Shaping a nanobody against an MmcQ/YjbR family protein

Our target is an MmcQ/YjbR family DNA-binding protein from Coriobacteriia. The site is built mostly from loops and strands, and mixes aromatic side chains with positively charged ones.

Here is the target sequence: MTRDELLALVADRYQTTPEHLWERWPGYAVLRNTSNQKWYGVVMDVPAGRLGLEDAAPDERVDILNVKVDPDDSLVLRLSQDILPAYHMSRRNWVSVRLARVPGELVGELIETSRRLTA

And here is the starting nanobody: AVQLQASGGGFVQPGGSLRLSCAASGFTFGLPTSGWFRQAPGKEREFVSAINWDDGSTYYADSVKGRFTISRDNSKNTVYLQMNSLRAEDTATYYCARSPFASAEAVRQAELYPVWGQGTQVTVSS

Residues are numbered sequentially along each chain, not by an antibody scheme. Every structure and outcome here is computed rather than measured.

At the start, the binder's CDR3 loop makes most of the contacts. Its Phe101 rests among the target's Trp22, Tyr28, Met44, His88 and Met89, while CDR1 lies against the target's Gln37, Lys38 and Trp39. Each candidate is made from the best design so far, the current lead, and compared with it.

We begin with E111F, and what it produces is much weaker predicted binding. Glu111, in CDR3, forms a salt bridge with the target's Arg24 and leans on Trp25 beside it. Phenylalanine exchanges that charge for a bulky ring, and the nanobody can no longer be placed reliably.

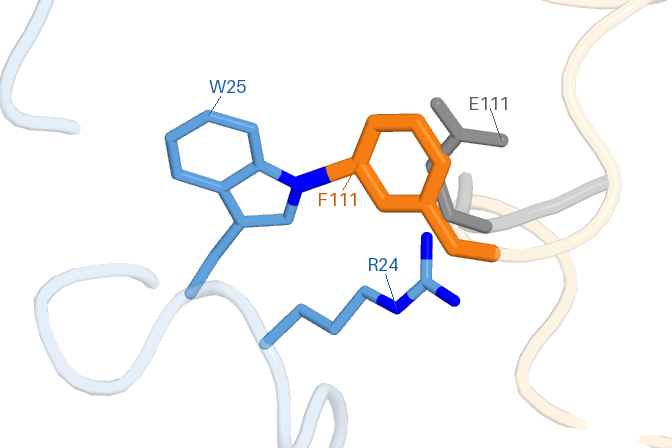
E111F beside target Arg24 and Trp25, with the old side chain gray, the new one orange and target residues blue. Only one of the repeated predictions is pictured each time, with dashes for its possible hydrogen bonds; the text follows the consensus of the predictions, so the two can differ.

When E111G is modeled, the complex is essentially unaffected. Glycine gives up the salt bridge and only grazes the target, while binder Ser103 gains a hydrogen bond to target His88. So the salt bridge appears dispensable, and phenylalanine's problem may be its bulk. We keep Glu111.

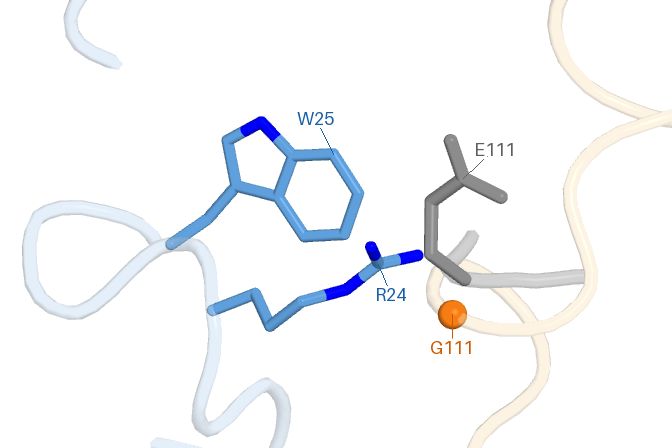
E111G beside target Arg24 and Trp25.

A quick look at A102T: it seems neutral for predicted binding. Threonine keeps this CDR3 position's backbone hydrogen bond with target His88 and adds a bond to the backbone of target Ser90. Binder Glu105 also bonds to that histidine, yet the additions bring no clear benefit, and the lead stands.

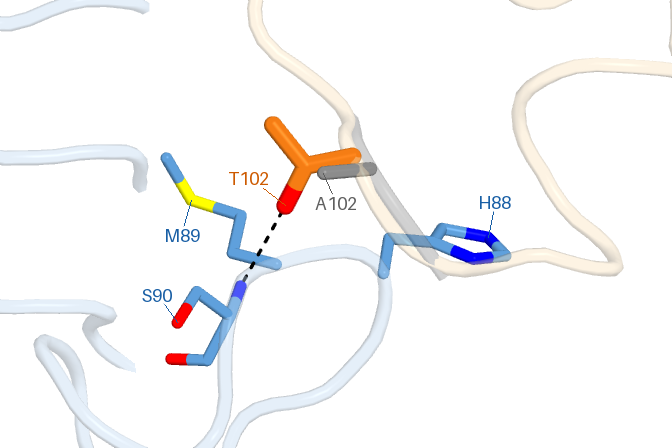
A102T with target His88, Met89 and Ser90.

What F101Y produces is a large drop in predicted binding. The binder's phenylalanine sits among aromatic rings and methionines, whereas tyrosine yields no dependable arrangement. The only addition is a hydroxyl, which plausibly finds neither room nor a partner in this mostly nonpolar pocket.

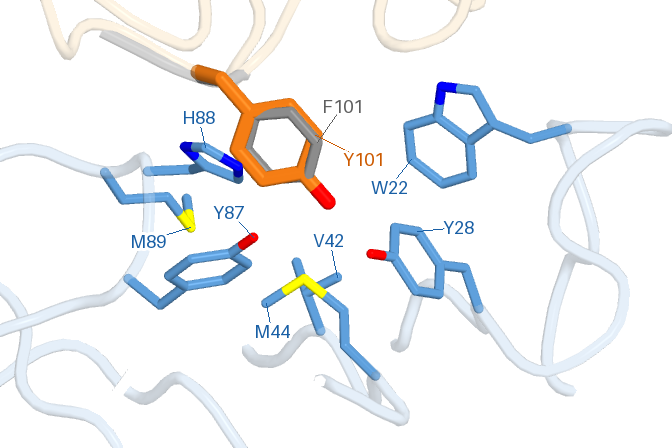
F101Y among target Trp22, Tyr28, Val42, Met44, Tyr87, His88 and Met89.

When A106W is modeled, the complex is strongly destabilized. Ala106, in CDR3, rests against target His88, and with tryptophan there the binder's placement becomes uncertain. A spot that suits a methyl group probably cannot take a double ring.

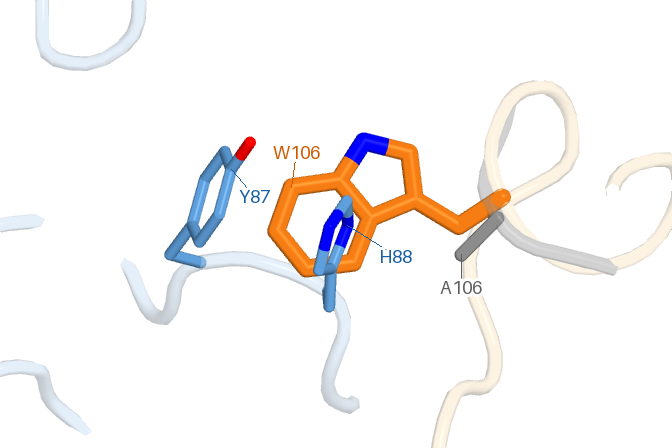
A106W laid onto the earlier design's pose, near target Tyr87 and His88.

Now P32E + P114E: the pair seems to help predicted binding, and gives us a new lead. In CDR1, Pro32 has no steady contact, but Glu32 hydrogen-bonds to target Asn93. In CDR3, Pro114 lies against target Leu21 and Trp22, whereas Glu114 forms a salt bridge with target Arg32 and both touches and hydrogen-bonds to target Trp39.

The nanobody also shifts, losing some CDR1 packing and pairing its Asp54 with target Arg92. Acidic groups plausibly suit this basic surface, but the replacements arrive together, so we cannot credit either alone.

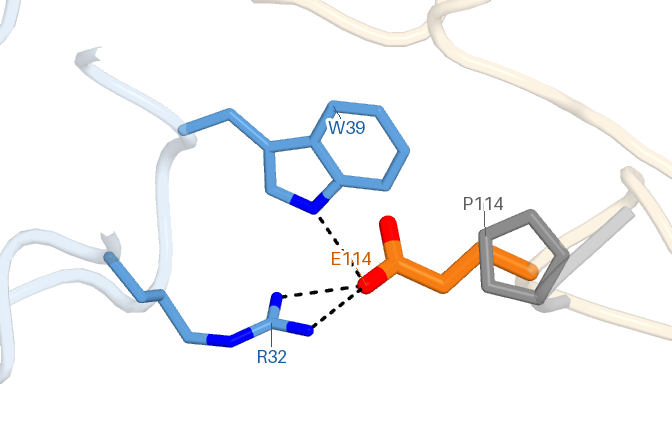
P114E near target Arg32 and Trp39, with the old binder laid onto the new pose.

What A102S produces on this lead is weaker predicted binding. Serine keeps the backbone bond with target His88 and reaches the backbone of Ser90, but gives up alanine's packing against target Met89. The binder's Glu32 and Glu114 also lose their hydrogen bonds, which may outweigh the local gain. Alanine stays.

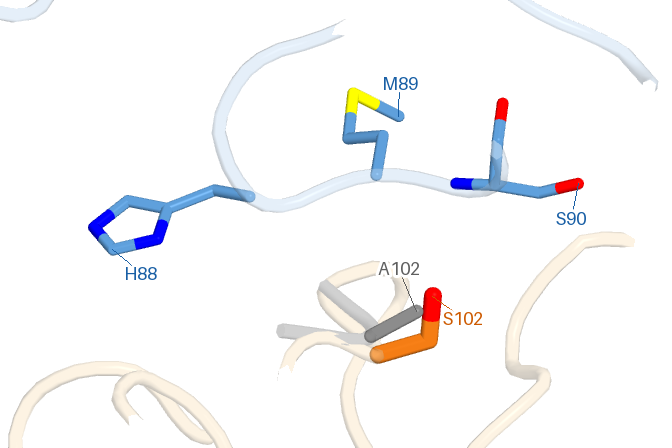
A102S with target His88, Met89 and Ser90.

When A106S is modeled, the complex is greatly destabilized. Alanine's contact with target His88 gives way to an unsettled placement. Serine is only a little larger, so taking it together with tryptophan, we can infer that this position prefers something both small and nonpolar.

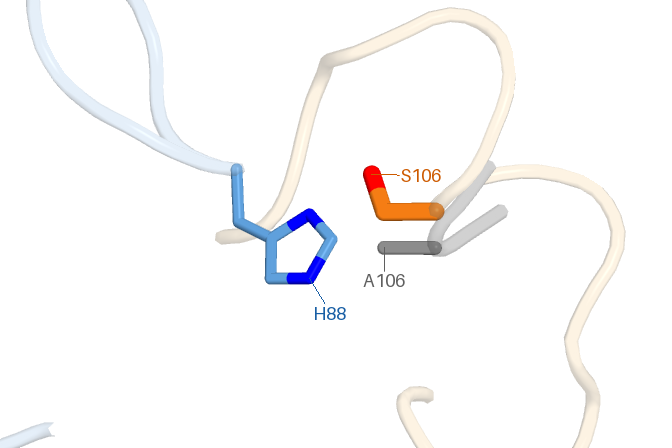
A106S beside target His88.

On to D54W, which seems to hurt predicted binding. In CDR2, the salt bridge from Asp54 to target Arg92 becomes simple packing against that arginine. Binder Glu32 also loses its bond to target Asn93, and binder Ala102 its contact with target Met89. A broad ring apparently cannot make up for the charge pair.

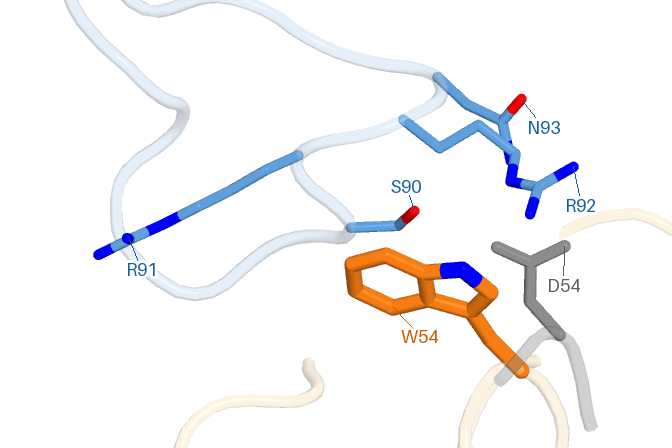
D54W near target Ser90, Arg91, Arg92 and Asn93.

What S34V produces is tighter predicted binding, and we carry it forward. Neither serine nor valine at this CDR1 position steadily touches the target, so direct contacts do not explain the gain. Valine may change how the loops sit, because the nanobody shifts again. Its Phe27 regains target Gln37, and its Leu31 settles against target Lys38 and Trp39. Meanwhile, binder Phe29, Glu32 and Asp54 let go of target Lys38, Asn93 and Arg92, respectively.

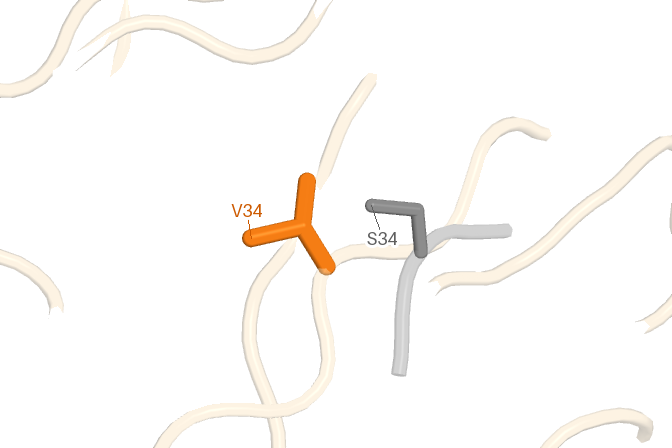
S34V, with no target residue close enough to be drawn.

When D54G is modeled, the complex is destabilized. In the current lead, binder Asp54 has a salt bridge with target Lys68 and hydrogen bonds to target Asn93 and Trp94. Glycine merely brushes that asparagine. With both a larger and a smaller residue faring worse, the carboxylate itself is probably what matters.

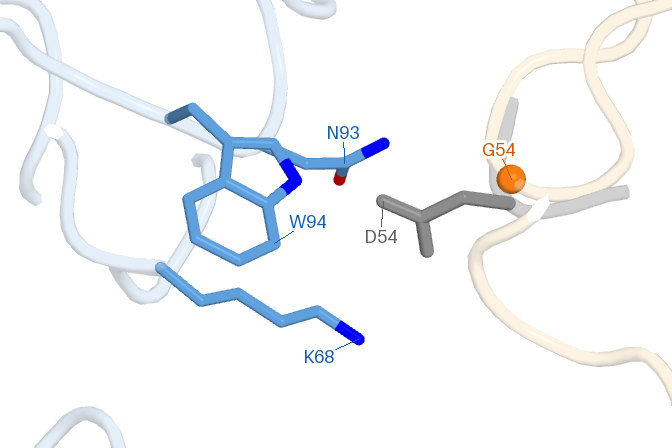
D54G near target Lys68, Asn93 and Trp94.

A quick look at F101I: it seems to hurt modeled binding. Isoleucine still touches target Trp22 and His88, but misses Tyr28, Val42 and Met44, which the phenylalanine reaches in this lead. Recalling tyrosine, we can infer that the pocket favors a full aromatic ring without a polar tip.

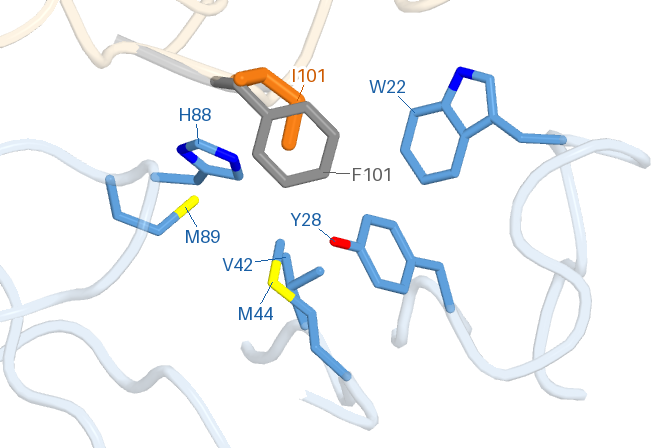
F101I among target Trp22, Tyr28, Val42, Met44, His88 and Met89.

What E32L produces is far weaker predicted binding, with no trustworthy placement. By now binder Glu32 simply lies against target Trp39, which leucine might be expected to do too, so the contacts do not explain the loss. The glutamate remains.

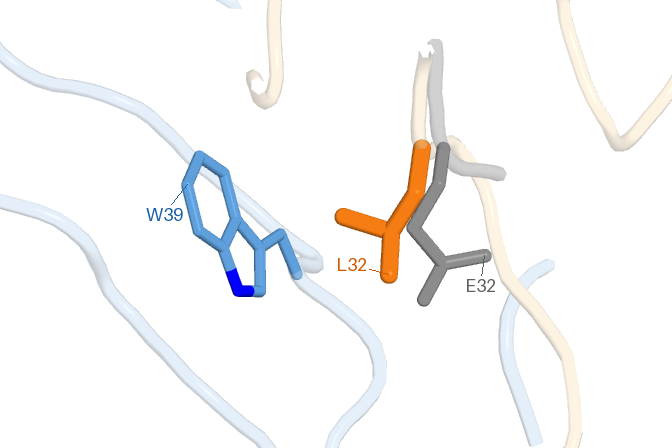
E32L beside target Trp39.

When A102S is modeled again, now with Val34 present, the complex is stabilized, and this candidate becomes the lead. As before, serine keeps the backbone bond with target His88 and trades packing on Met89 for a bond to the Ser90 backbone. This time, however, binder Ser103 picks up target Met89 and a further bond to the His88 backbone, and binder Leu112 moves against that histidine.

These gains seem to outweigh the contacts lost by binder Phe27, Leu31 and Asp54. The bond to target Ser90 has now accompanied a neutral, a worse and a better result, so the surroundings probably decide its value.

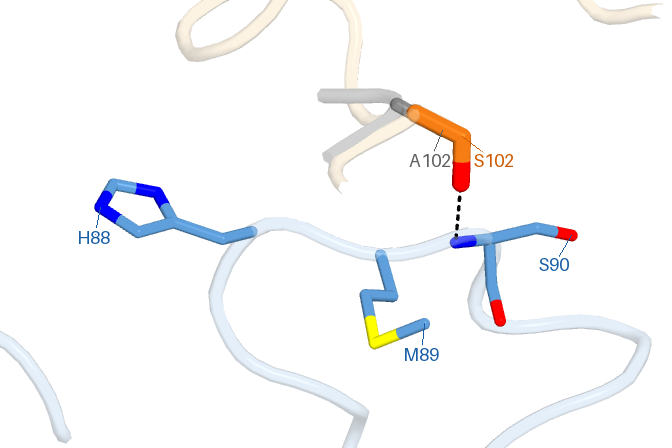
A102S with target His88, Met89 and Ser90.

Now S103F: it seems to hurt predicted binding badly. Binder Ser103 fits closely against target His88 and Met89, hydrogen-bonding to the histidine's backbone. Phenylalanine removes the hydroxyl and probably crowds the paired loops, and no reliable arrangement emerges. We keep the serine.

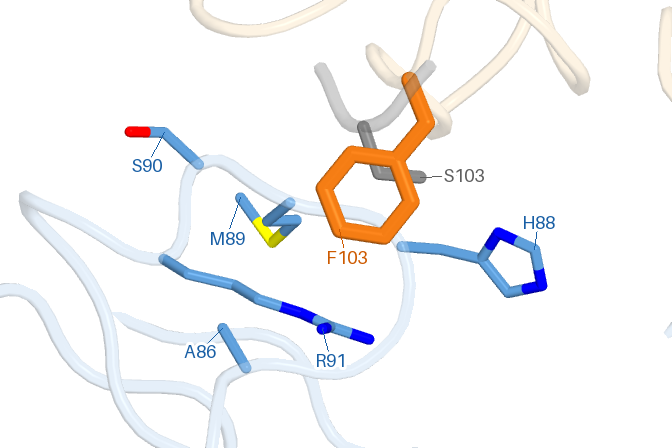
S103F near target Ala86, His88, Met89, Ser90 and Arg91.

Our best design therefore carries P32E + S34V + A102S + P114E. It is predicted to bind far better than the start, and its interface is modeled with confidence.

Here is its sequence: AVQLQASGGGFVQPGGSLRLSCAASGFTFGLETVGWFRQAPGKEREFVSAINWDDGSTYYADSVKGRFTISRDNSKNTVYLQMNSLRAEDTATYYCARSPFSSAEAVRQAELYEVWGQGTQVTVSS

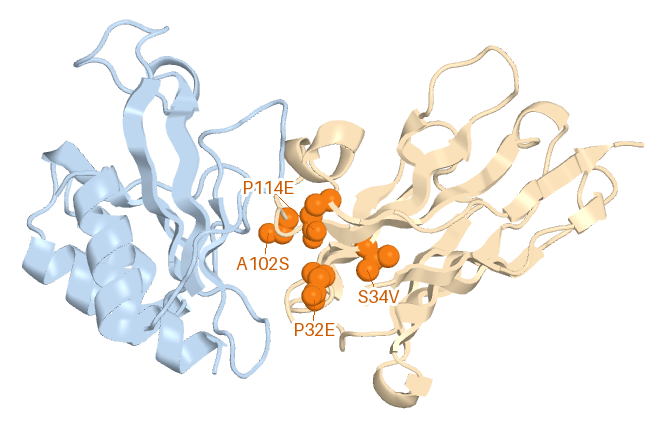
The whole final complex, with the target pale blue, the binder pale orange and the side chains that differ from the start as orange spheres.

So what does this target want? The predictions favor a CDR3 fitted closely around the target's His88. On the binder, that means phenylalanine at 101 to fill the nonpolar pocket, small residues at 102 and 103 that pair with the target's backbone, and alanine at 106. Serine suits 103, and suits 102 once Val34 is present.

They also favor the binder's Asp54 facing a basic target residue, valine at 34 as probable indirect support, and glutamates at 32 and 114. Those glutamates end up against target Trp39 and against target Leu21 and Trp22, respectively, so their value cannot be assigned simply to salt bridges. Binder position 111 can do without its charge.

The changes to avoid, by these predictions, are bulky rings at binder positions 103, 106 and 111, an added hydroxyl at 101 or 106, loss of the ring at 101, leucine at 32, and removal of the acid at 54.